# Residue replacements in a minibinder against a Rieske domain-containing protein

The target is a Rieske domain-containing protein from Gammaproteobacteria.

Target sequence: MTERWIKVAEMDGLPPGSMKRFEFQQHQYLIVNVDGKIYAVDDQCTHEDVSLYLGCIDDHNIKCSLHGSRFCLKTGRPLEEPADEPIGTYPVKIDDNQILIQPKF

Starting binder sequence: GRRREEIARRIARLNREERRAFAQFLANLRRRAPFLSEDEILDIILEFLEHLERRRERRARRQ

Predicted starting complex, target first:
């Protein structure tokens, strides 16, 4: 598998408590800053076909806007029903001011 | 503006279940407001309302 890093944001443009969507090759990612720690996950909620960007950050979890389903930003796993499928998570690295992720294939 | 008027029209058409979901959505959105511009807030609201409408249409077809 070829290792690939793509730039999705700059640290200056993603302050703590904020999040940003990024599309690459027809896949939507959500980039989240929690107290300086950057996570990259799928933007689409697995329970409802809704963008997680419309939700909110809850500690180190992302909370879906529609049913309040929460997913761990570190692992992608749902914290409680009704969601039962994890969201994808992606490696992140910070290079100077650049936020890079390894995309889905 | 146009987006505010569009939002108002879509809110007016929400059913009871959708109004409860929208109220919860707004409560959560307030936590993000300090990190968002007005334009971003309006776009987020519009997108959520459009999602509720698509959800309503999907549920109607299941009948």
């Amino acid at each position: 598998m070829t290792e690939r890093w793509i730039k999705v944001a700059e640290m200056d443009g993603l302050p703590p408590g904020s999040m940003k969507r990024f599309e690459f090759q027809q896949h939507q990612y959500l980039i989240v800053n929690v107290d300086g720690k950057i996570y990259a996950v799928d933007d689409q909620c697995t329970h409802e076909d809704v963008s997680l960007y419309l939700g909110c950050i809850d500690d180190h979890n992302i909370k879906c806007s529609l049913h309040g389903s929460r997913f761990c930003l570190k692992t992608g796993r749902p914290l409680e029903e009704p969601a039962d499928e994890p969201i994808g998570t992606y490696p992140v690295k910070i290079d100077d001011n650049q936020i890079l992720i390894q995309p889905k294939f | 503006g146009r987006r505010r008027e569009e939002i108002a029209r879509r809110i007016a058409r929400l059913n009871r279940e959708e109004r409860r979901a929208f109220a919860q959505f707004l409560a959560n959105l307030r936590r993000r407001a300090p990190f968002l511009s007005e334009d971003e807030i309006l776009d987020i609201i519009l997108e959520f309302l459009e999602h509720l409408e698509r959800r309503r249409e999907r549920r109607a077809r299941r009948q």

None of the binders described here was ever made or tested; their structures and their effects on binding alike are computed predictions.

Trial 1. As a result of F25L and F48D, predicted affinity decreased sharply relative to the starting design. Residue 25 lies on the binder's helix 2, where phenylalanine made only slight contact with target L54 and S65. Residue 48 lies on helix 3, where phenylalanine packed against target L54, S65 and L66. In the new model the binder sat differently on the target: L25 rested on R77 and P86, and D48 formed a salt bridge with R77. The new charge pair evidently did not compensate for the lost site, perhaps because a small acidic side chain cannot replace a large nonpolar one against L54 and L66. The two replacements were not separated, and the starting design remained the running best.

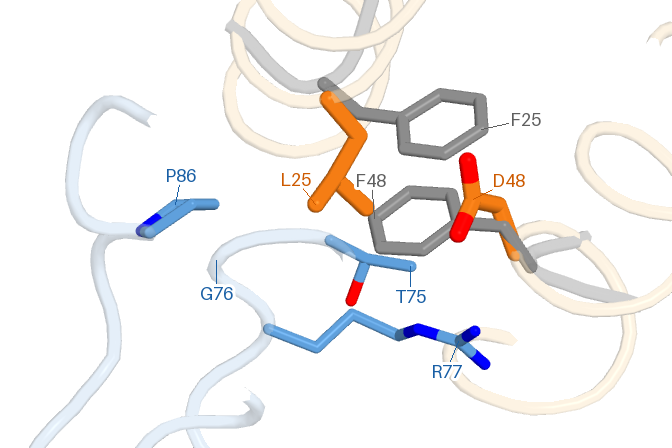
F25L and F48D with target residues T75, G76, R77 and P86; the old side chains are gray, the new ones orange and the target's residues blue, with the old binder laid onto the new pose. Each close-up shows one of several predicted models, with close polar atoms joined by dashes; the text counts only contacts that most of the models share.

Trial 2. With H51V in place, the binder appeared to outbind the running best, by prediction. Residue 51 is on helix 3, facing the target loop that contains D49 and V50. The histidine had hydrogen-bonded to the backbone of D49 and packed against both residues. The valine kept only the contact with V50, and the nearby salt bridge between binder R55 and target E48 was also missing from the model. On paper this was a loss of polar contacts, so the contact list does not account for the gain. A plausible inference is that a compact nonpolar side chain suits V50 better than a polar ring. H51V was carried forward.

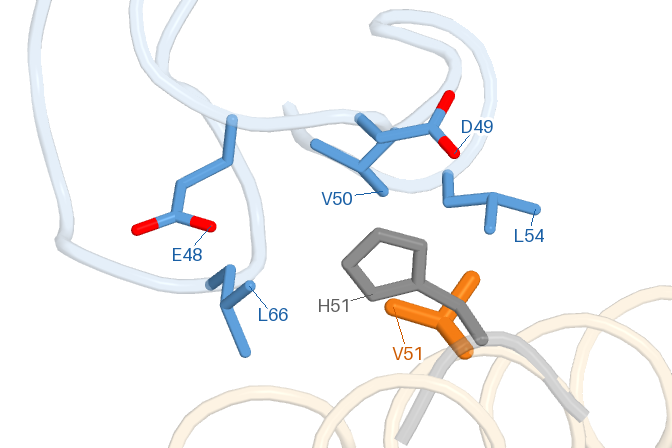
H51V beside target residues E48, D49, V50, L54 and L66.

Trial 3. Entry — L36R with F48Y, binder against the target: predicted to be a large regression from the running best. L36, in the loop between helices 2 and 3, had touched target Y53 only lightly, and R36 made no steady contact. At position 48, tyrosine still packed against L54 and S65 and gained a hydrogen bond to the backbone of S65, but it lost L66. Elsewhere, R32 lost its hydrogen bond to the backbone of G55 and F35 its packing on G17, while V51 reached L66 and R55 regained its salt bridge with target E48. Exchanging a nonpolar loop residue for a charged one may have contributed, but the trial cannot divide the blame. Neither replacement was kept.

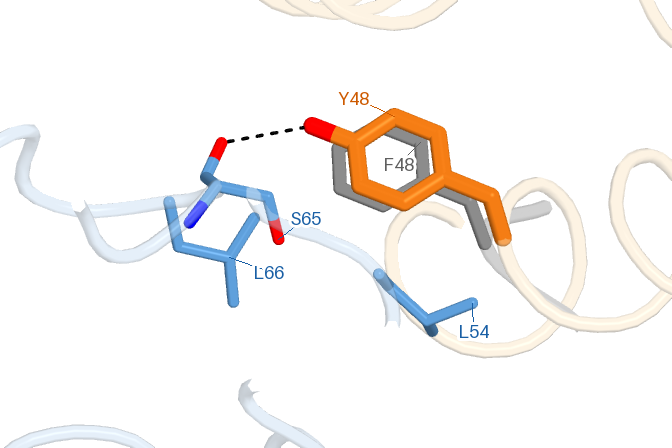
F48Y beside target residues L54, S65 and L66.

Trial 4. Scoring of L52F with R58V against the target placed the pair below the running best, a plain predicted loss. Both residues are on helix 3. L52 had brushed against target L66, and the larger phenylalanine did no more. R58 had lightly touched target D49; V58 made no steady contact. Two contacts appeared elsewhere, V51 with L66 and the salt bridge between R55 and target E48, so the contacts offer little explanation. One possibility is that removing a positive charge near the acidic D49 was unhelpful. The running best still carried H51V alone.

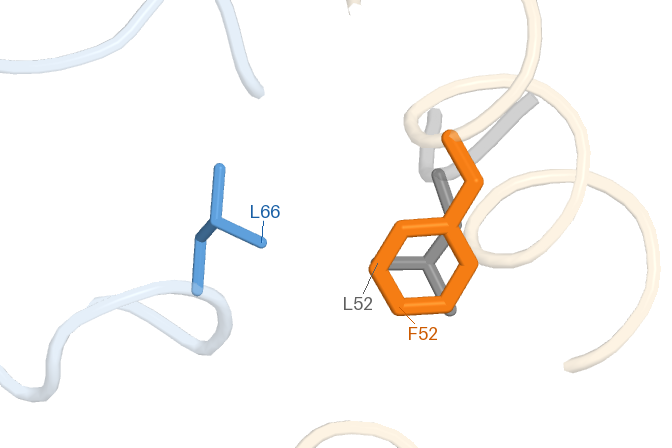
L52F beside target residue L66.

Trial 5. Owing to E47M, the complex weakened greatly, according to the prediction. E47, on helix 3, had combined two roles: a salt bridge with target R21 and packing against target L54. Methionine preserved the second and, being uncharged, could not perform the first. Because this was a single replacement and the contact with L54 survived, the missing charge pair is the likeliest reason for the loss. The glutamate was retained.

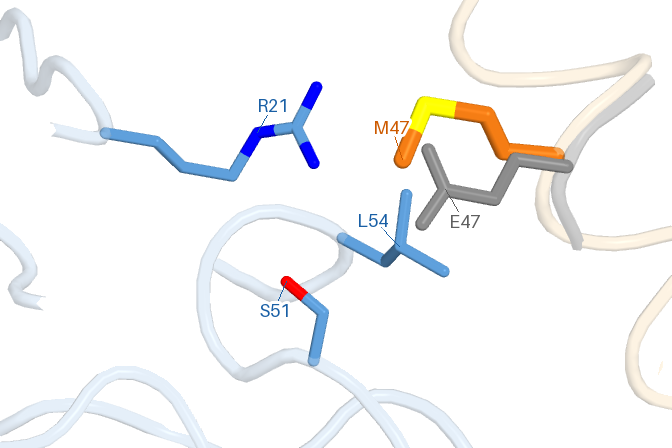
E47M beside target residues R21, S51 and L54.

Trial 6. As a result of L36E and E47K, predicted affinity decreased by a large margin. E36, in the loop, lost the slight contact that leucine had made with Y53. K47 still packed against L54 but placed a positive charge close to the positive charge of target R21, where the glutamate had formed a salt bridge. Other contacts shifted: A33 packed on G17 and S18, binder E40 hydrogen-bonded to Y53, and F35 left G17. Repulsion between like charges at position 47 is a reasonable inference, although L36E may have added to the damage. Both original residues stayed.

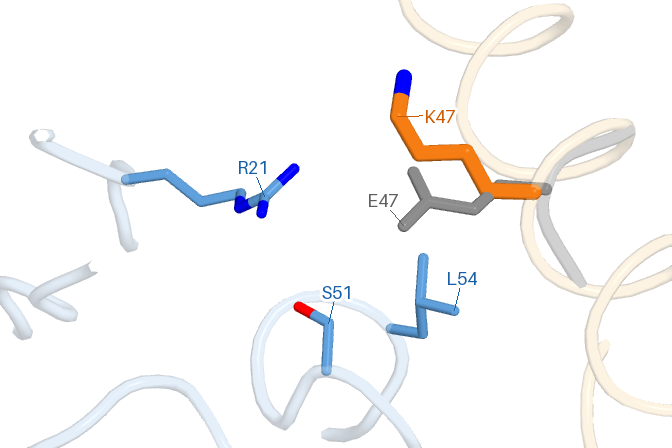
E47K beside target residues R21, S51 and L54.

Trial 7. With R32M, L36Q and L52F in place, the binder appeared to underperform the running best by a wide predicted margin. R32, on helix 2, had packed against M19 and Y53 and hydrogen-bonded to the backbones of Y53 and G55. L36 and L52 had made only light contacts, with Y53 and L66 respectively. The model of the variant was too uncertain to show what the new side chains did. Methionine cannot supply the charge or hydrogen bonds of arginine, which may matter here, but three replacements were made together and none can be singled out. The running best was unchanged.

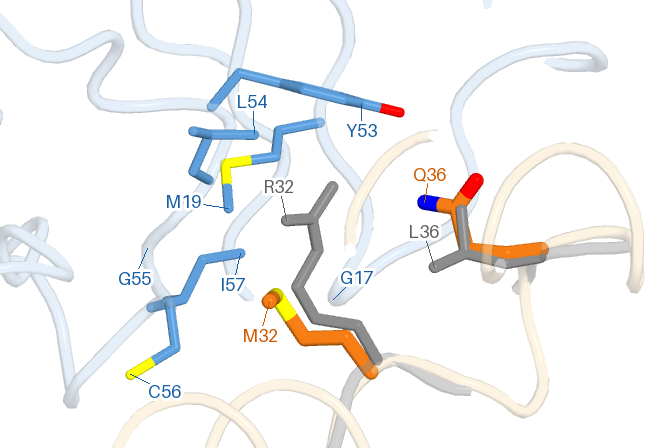
R32M and L36Q with target residues G17, M19, Y53, L54, G55, C56 and I57, the variant laid onto the earlier design's pose.

Trial 8. Entry — F48R, binder against the target: predicted to be a large regression from the running best. The phenylalanine on helix 3 had packed against L54, S65 and L66. No reliable arrangement was predicted for the arginine variant, so its contacts cannot be described. The probable difficulty is a long, charged side chain placed where the target offers two leucines. Phenylalanine remained at position 48.

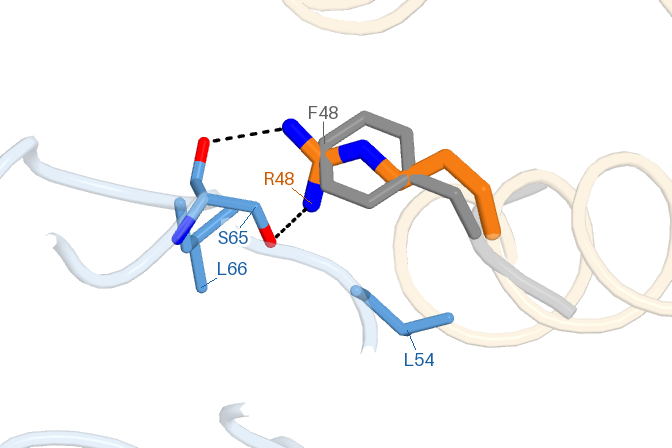
F48R beside target residues L54, S65 and L66.

Trial 9. Scoring of R31K, R32N and F35W against the target placed the combination far below the running best, as a prediction. All three residues are on helix 2. R31 had hydrogen-bonded to the backbone of I57, and K31 made no steady contact. N32 kept a hydrogen bond to the backbone of G55 but lost the one to Y53, together with the packing on M19 and Y53. W35 still packed on P15 and S18, though no longer on G17. The shorter, uncharged asparagine reaching fewer partners is a likely contributor, but the trial does not isolate it. None of the three was adopted.

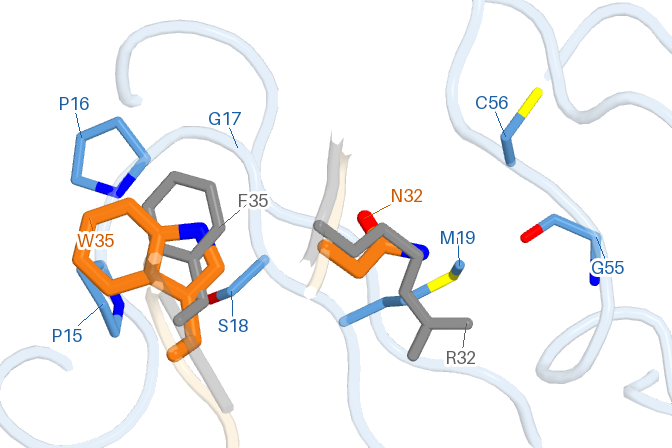
R32N and F35W with target residues P15, P16, G17, S18, M19, G55 and C56.

Trial 10. Owing to Q24E, the complex was neither strengthened nor weakened to any clear degree; it was predicted to stay about as before. Q24, on helix 2, had only grazed target K63. Glutamate might have been expected to attract that lysine through opposite charge, yet the model showed no steady contact at all. With so little contact before and none after, a neutral result is unsurprising. The replacement was not carried forward.

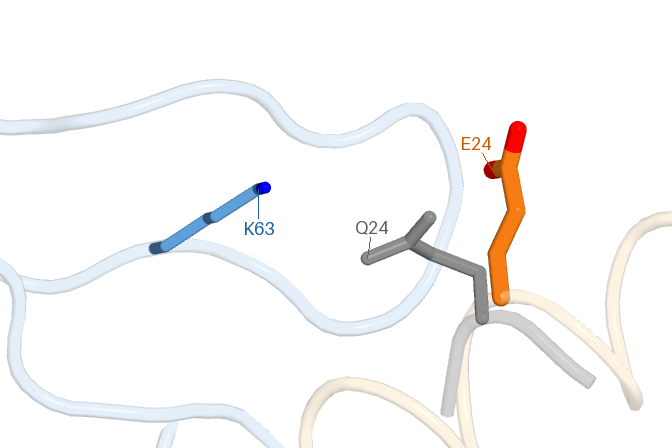
Q24E beside target residue K63.

Trial 11. As a result of R32K, L36T and R55Q, predicted affinity decreased strongly. K32 kept its positive charge and a hydrogen bond to the backbone of Y53, but lost the bond to G55 and the packing on M19 and Y53. T36 made no steady contact. On helix 3, Q55 still packed on L66 and hydrogen-bonded to target E48. Binder E40 also gained a hydrogen bond to Y53, and R58 a salt bridge with D49. The reduced contact at position 32 suggests that positive charge alone does not replace arginine there, but the mixture leaves this unproven. The running best stood.

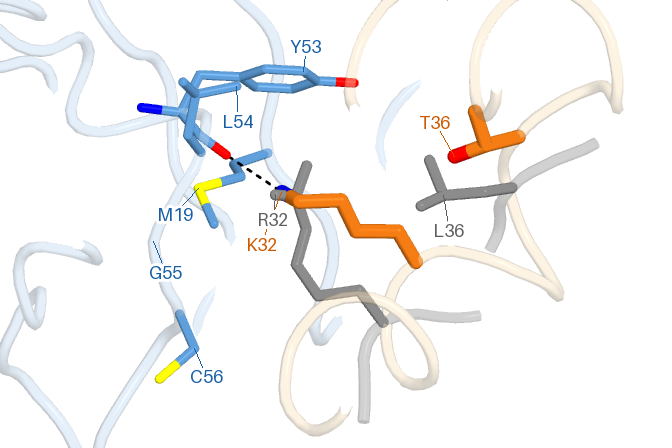
R32K and L36T with target residues M19, Y53, L54, G55 and C56.

Trial 12. With V51E in place, the binder appeared to underperform the running best, a plain predicted loss. Glutamate at this helix 3 position still packed on V50. Around it, L52 packed on L66, R55 hydrogen-bonded to the backbone of L66, and R58 formed a salt bridge with target E48; in exchange, F48 lost L54 and R55 lost its packing on L66. The gains did not offset the replacement. A negative side chain beside the target's acidic E48 and D49 is a probable source of the penalty. Valine stayed at position 51.

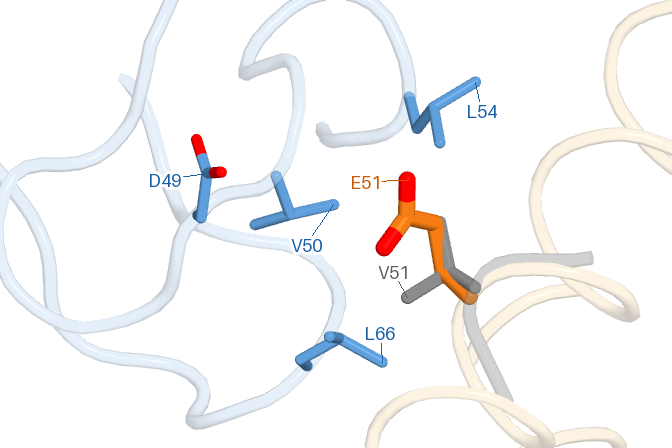
V51E beside target residues D49, V50, L54 and L66.

Trial 13. Entry — R32Q, binder against the target: predicted to be a large regression from the running best. Glutamine on helix 2 still packed on M19 and gained a hydrogen bond to its backbone, but the packing on Y53 and the hydrogen bonds to the backbones of Y53 and G55 disappeared. V51 meanwhile gained contact with L66. With only one residue changed, the loss can be assigned to position 32; the shorter, uncharged side chain probably could not span the same set of partners. The arginine was retained.

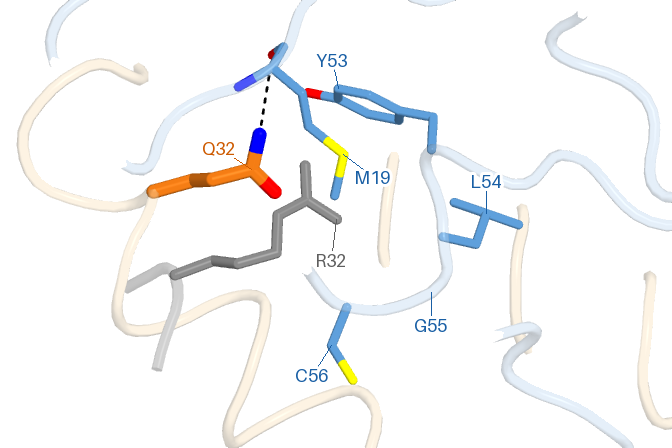
R32Q beside target residues M19, Y53, L54, G55 and C56.

Trial 14. Scoring of F48L against the target placed it far below the running best, again by prediction. Leucine kept the nonpolar character of phenylalanine and its packing on L54, but lost contact with both S65 and L66. The simplest inference is that the smaller side chain covered too little of this patch. The running best still had phenylalanine at position 48.

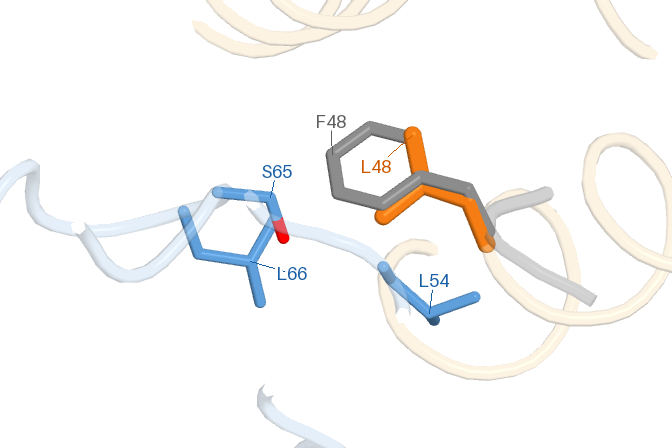
F48L beside target residues L54, S65 and L66.

Trial 15. Owing to N28D and F48Q, the complex strengthened, according to the prediction. On helix 2, D28 kept the packing of N28 on C56 and added a salt bridge with target K63. On helix 3, Q48 gave up the packing on L54, S65 and L66 and instead hydrogen-bonded to S65, both to its backbone and to its side chain. V51 also packed on L66. The new charge pair and the polar match at S65 are both credible contributors, but they arrived together and cannot be ranked. Both replacements joined H51V in the running best.

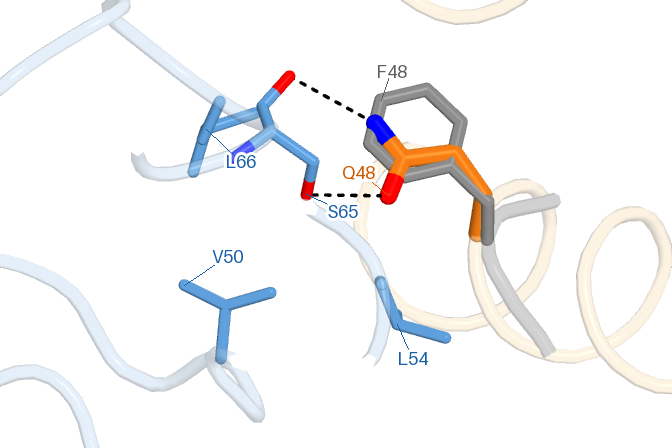
F48Q beside target residues V50, L54, S65 and L66.

Trial 16. As a result of L36A and L52N, predicted affinity decreased sharply. A36 lost the slight loop contact with Y53, while N52 only brushed L66, as leucine had. The binder also shifted on the target. D28 lost its salt bridge with K63, and F35 its packing on G17 and S18; P34 now packed on P15 and S18, and the backbone of R32 hydrogen-bonded to the backbone of M19. Losing nonpolar bulk at two positions may have favored the shift, though which replacement mattered is unknown. Neither was kept.

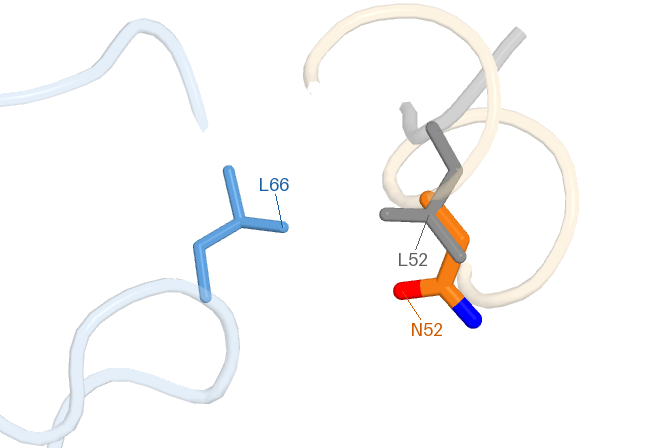
L52N beside target residue L66.

Trial 17. With G1S, A21I and A60E in place, the binder appeared to outbind the running best, by prediction. Residue 1, in the leading loop, and residue 60, on helix 3, made no steady contact before or after. A21, on helix 2, had also been idle, whereas I21 packed on target L66; R55 gave up its own packing there. The larger nonpolar side chain meeting a leucine is the only visible gain, though the other two replacements could have acted in ways the contacts do not show. All three were carried forward.

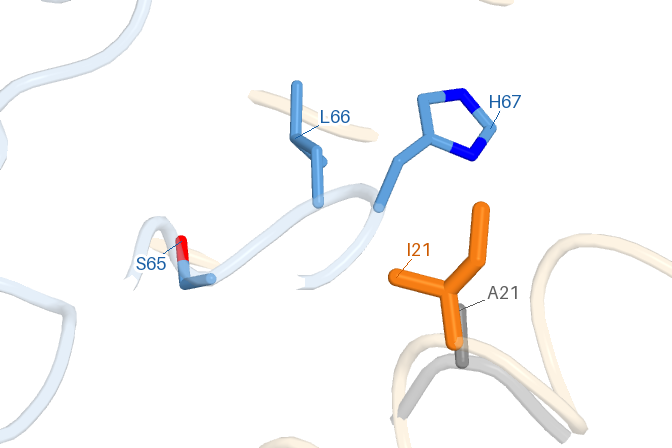
A21I beside target residues S65, L66 and H67.

Trial 18. Entry — E47P, binder against the target: predicted to be a large regression from the running best. The glutamate had held its salt bridge with R21 and its packing on L54. No dependable placement was predicted for the variant, so the fate of those contacts is unknown. Proline lacks the negative charge and fits poorly within a helix, which makes the loss understandable. E47 was retained.

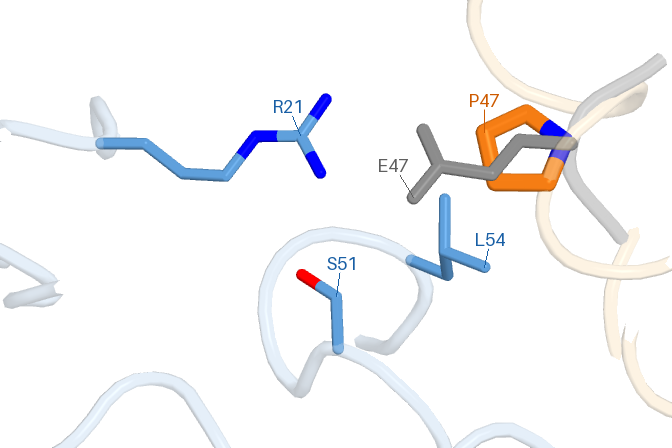
E47P with target residues R21, S51 and L54, the variant laid onto the earlier design's pose.

The overall best was therefore the design from trial 17, carrying G1S, A21I, N28D, F48Q, H51V and A60E. It was predicted to bind far better than the starting design.

Final binder sequence: SRRREEIARRIARLNREERRIFAQFLADLRRRAPFLSEDEILDIILEQLEVLERRRERRERRQ

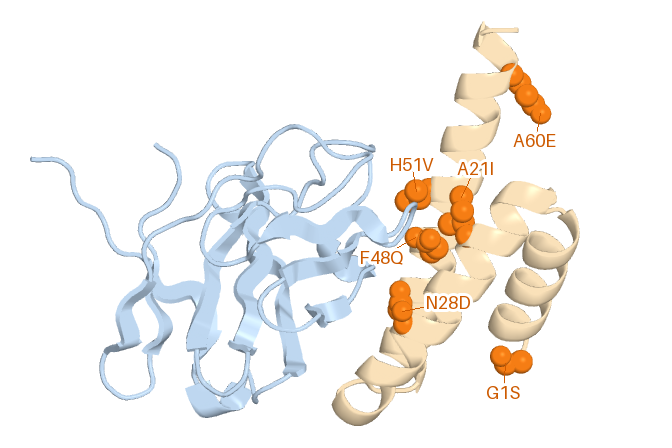
The whole final complex, with the target pale blue, the binder pale orange and the side chains that differ from the start shown as orange spheres.

What this target wants from a binder, as far as the predictions show, is a few well-matched contacts. They favor arginine at position 32, where it meets M19, Y53 and the backbone of G55; glutamine alone was costly there, and methionine, asparagine and lysine all appeared in losing combinations. They favor glutamate at position 47, which pairs with R21 while packing on L54. Neutral methionine and helix-breaking proline each failed alone, and lysine failed alongside a loop change.

Position 48 faces L54, S65 and L66 and is selective. Glutamine, hydrogen-bonded to S65, was accepted together with N28D; arginine and leucine did badly alone, as did aspartate and tyrosine in company. Position 51 favors small, nonpolar valine near V50 over histidine, and acidic glutamate is best avoided. An acidic residue at 28, facing K63, and a nonpolar one at 21, facing L66, look promising, but neither was tested alone.

Some advice is weaker. Every replacement of L36 accompanied a loss, always with other changes, so keeping leucine is merely prudent. The same caution applies to L52 and F35. R55 can pair with target E48, yet H51V was favored even without that contact in its model. I44, which packs on Y53 and L54, was never varied. Above all, the predictions favor matching charge and polarity to each neighbor over simply adding contacts.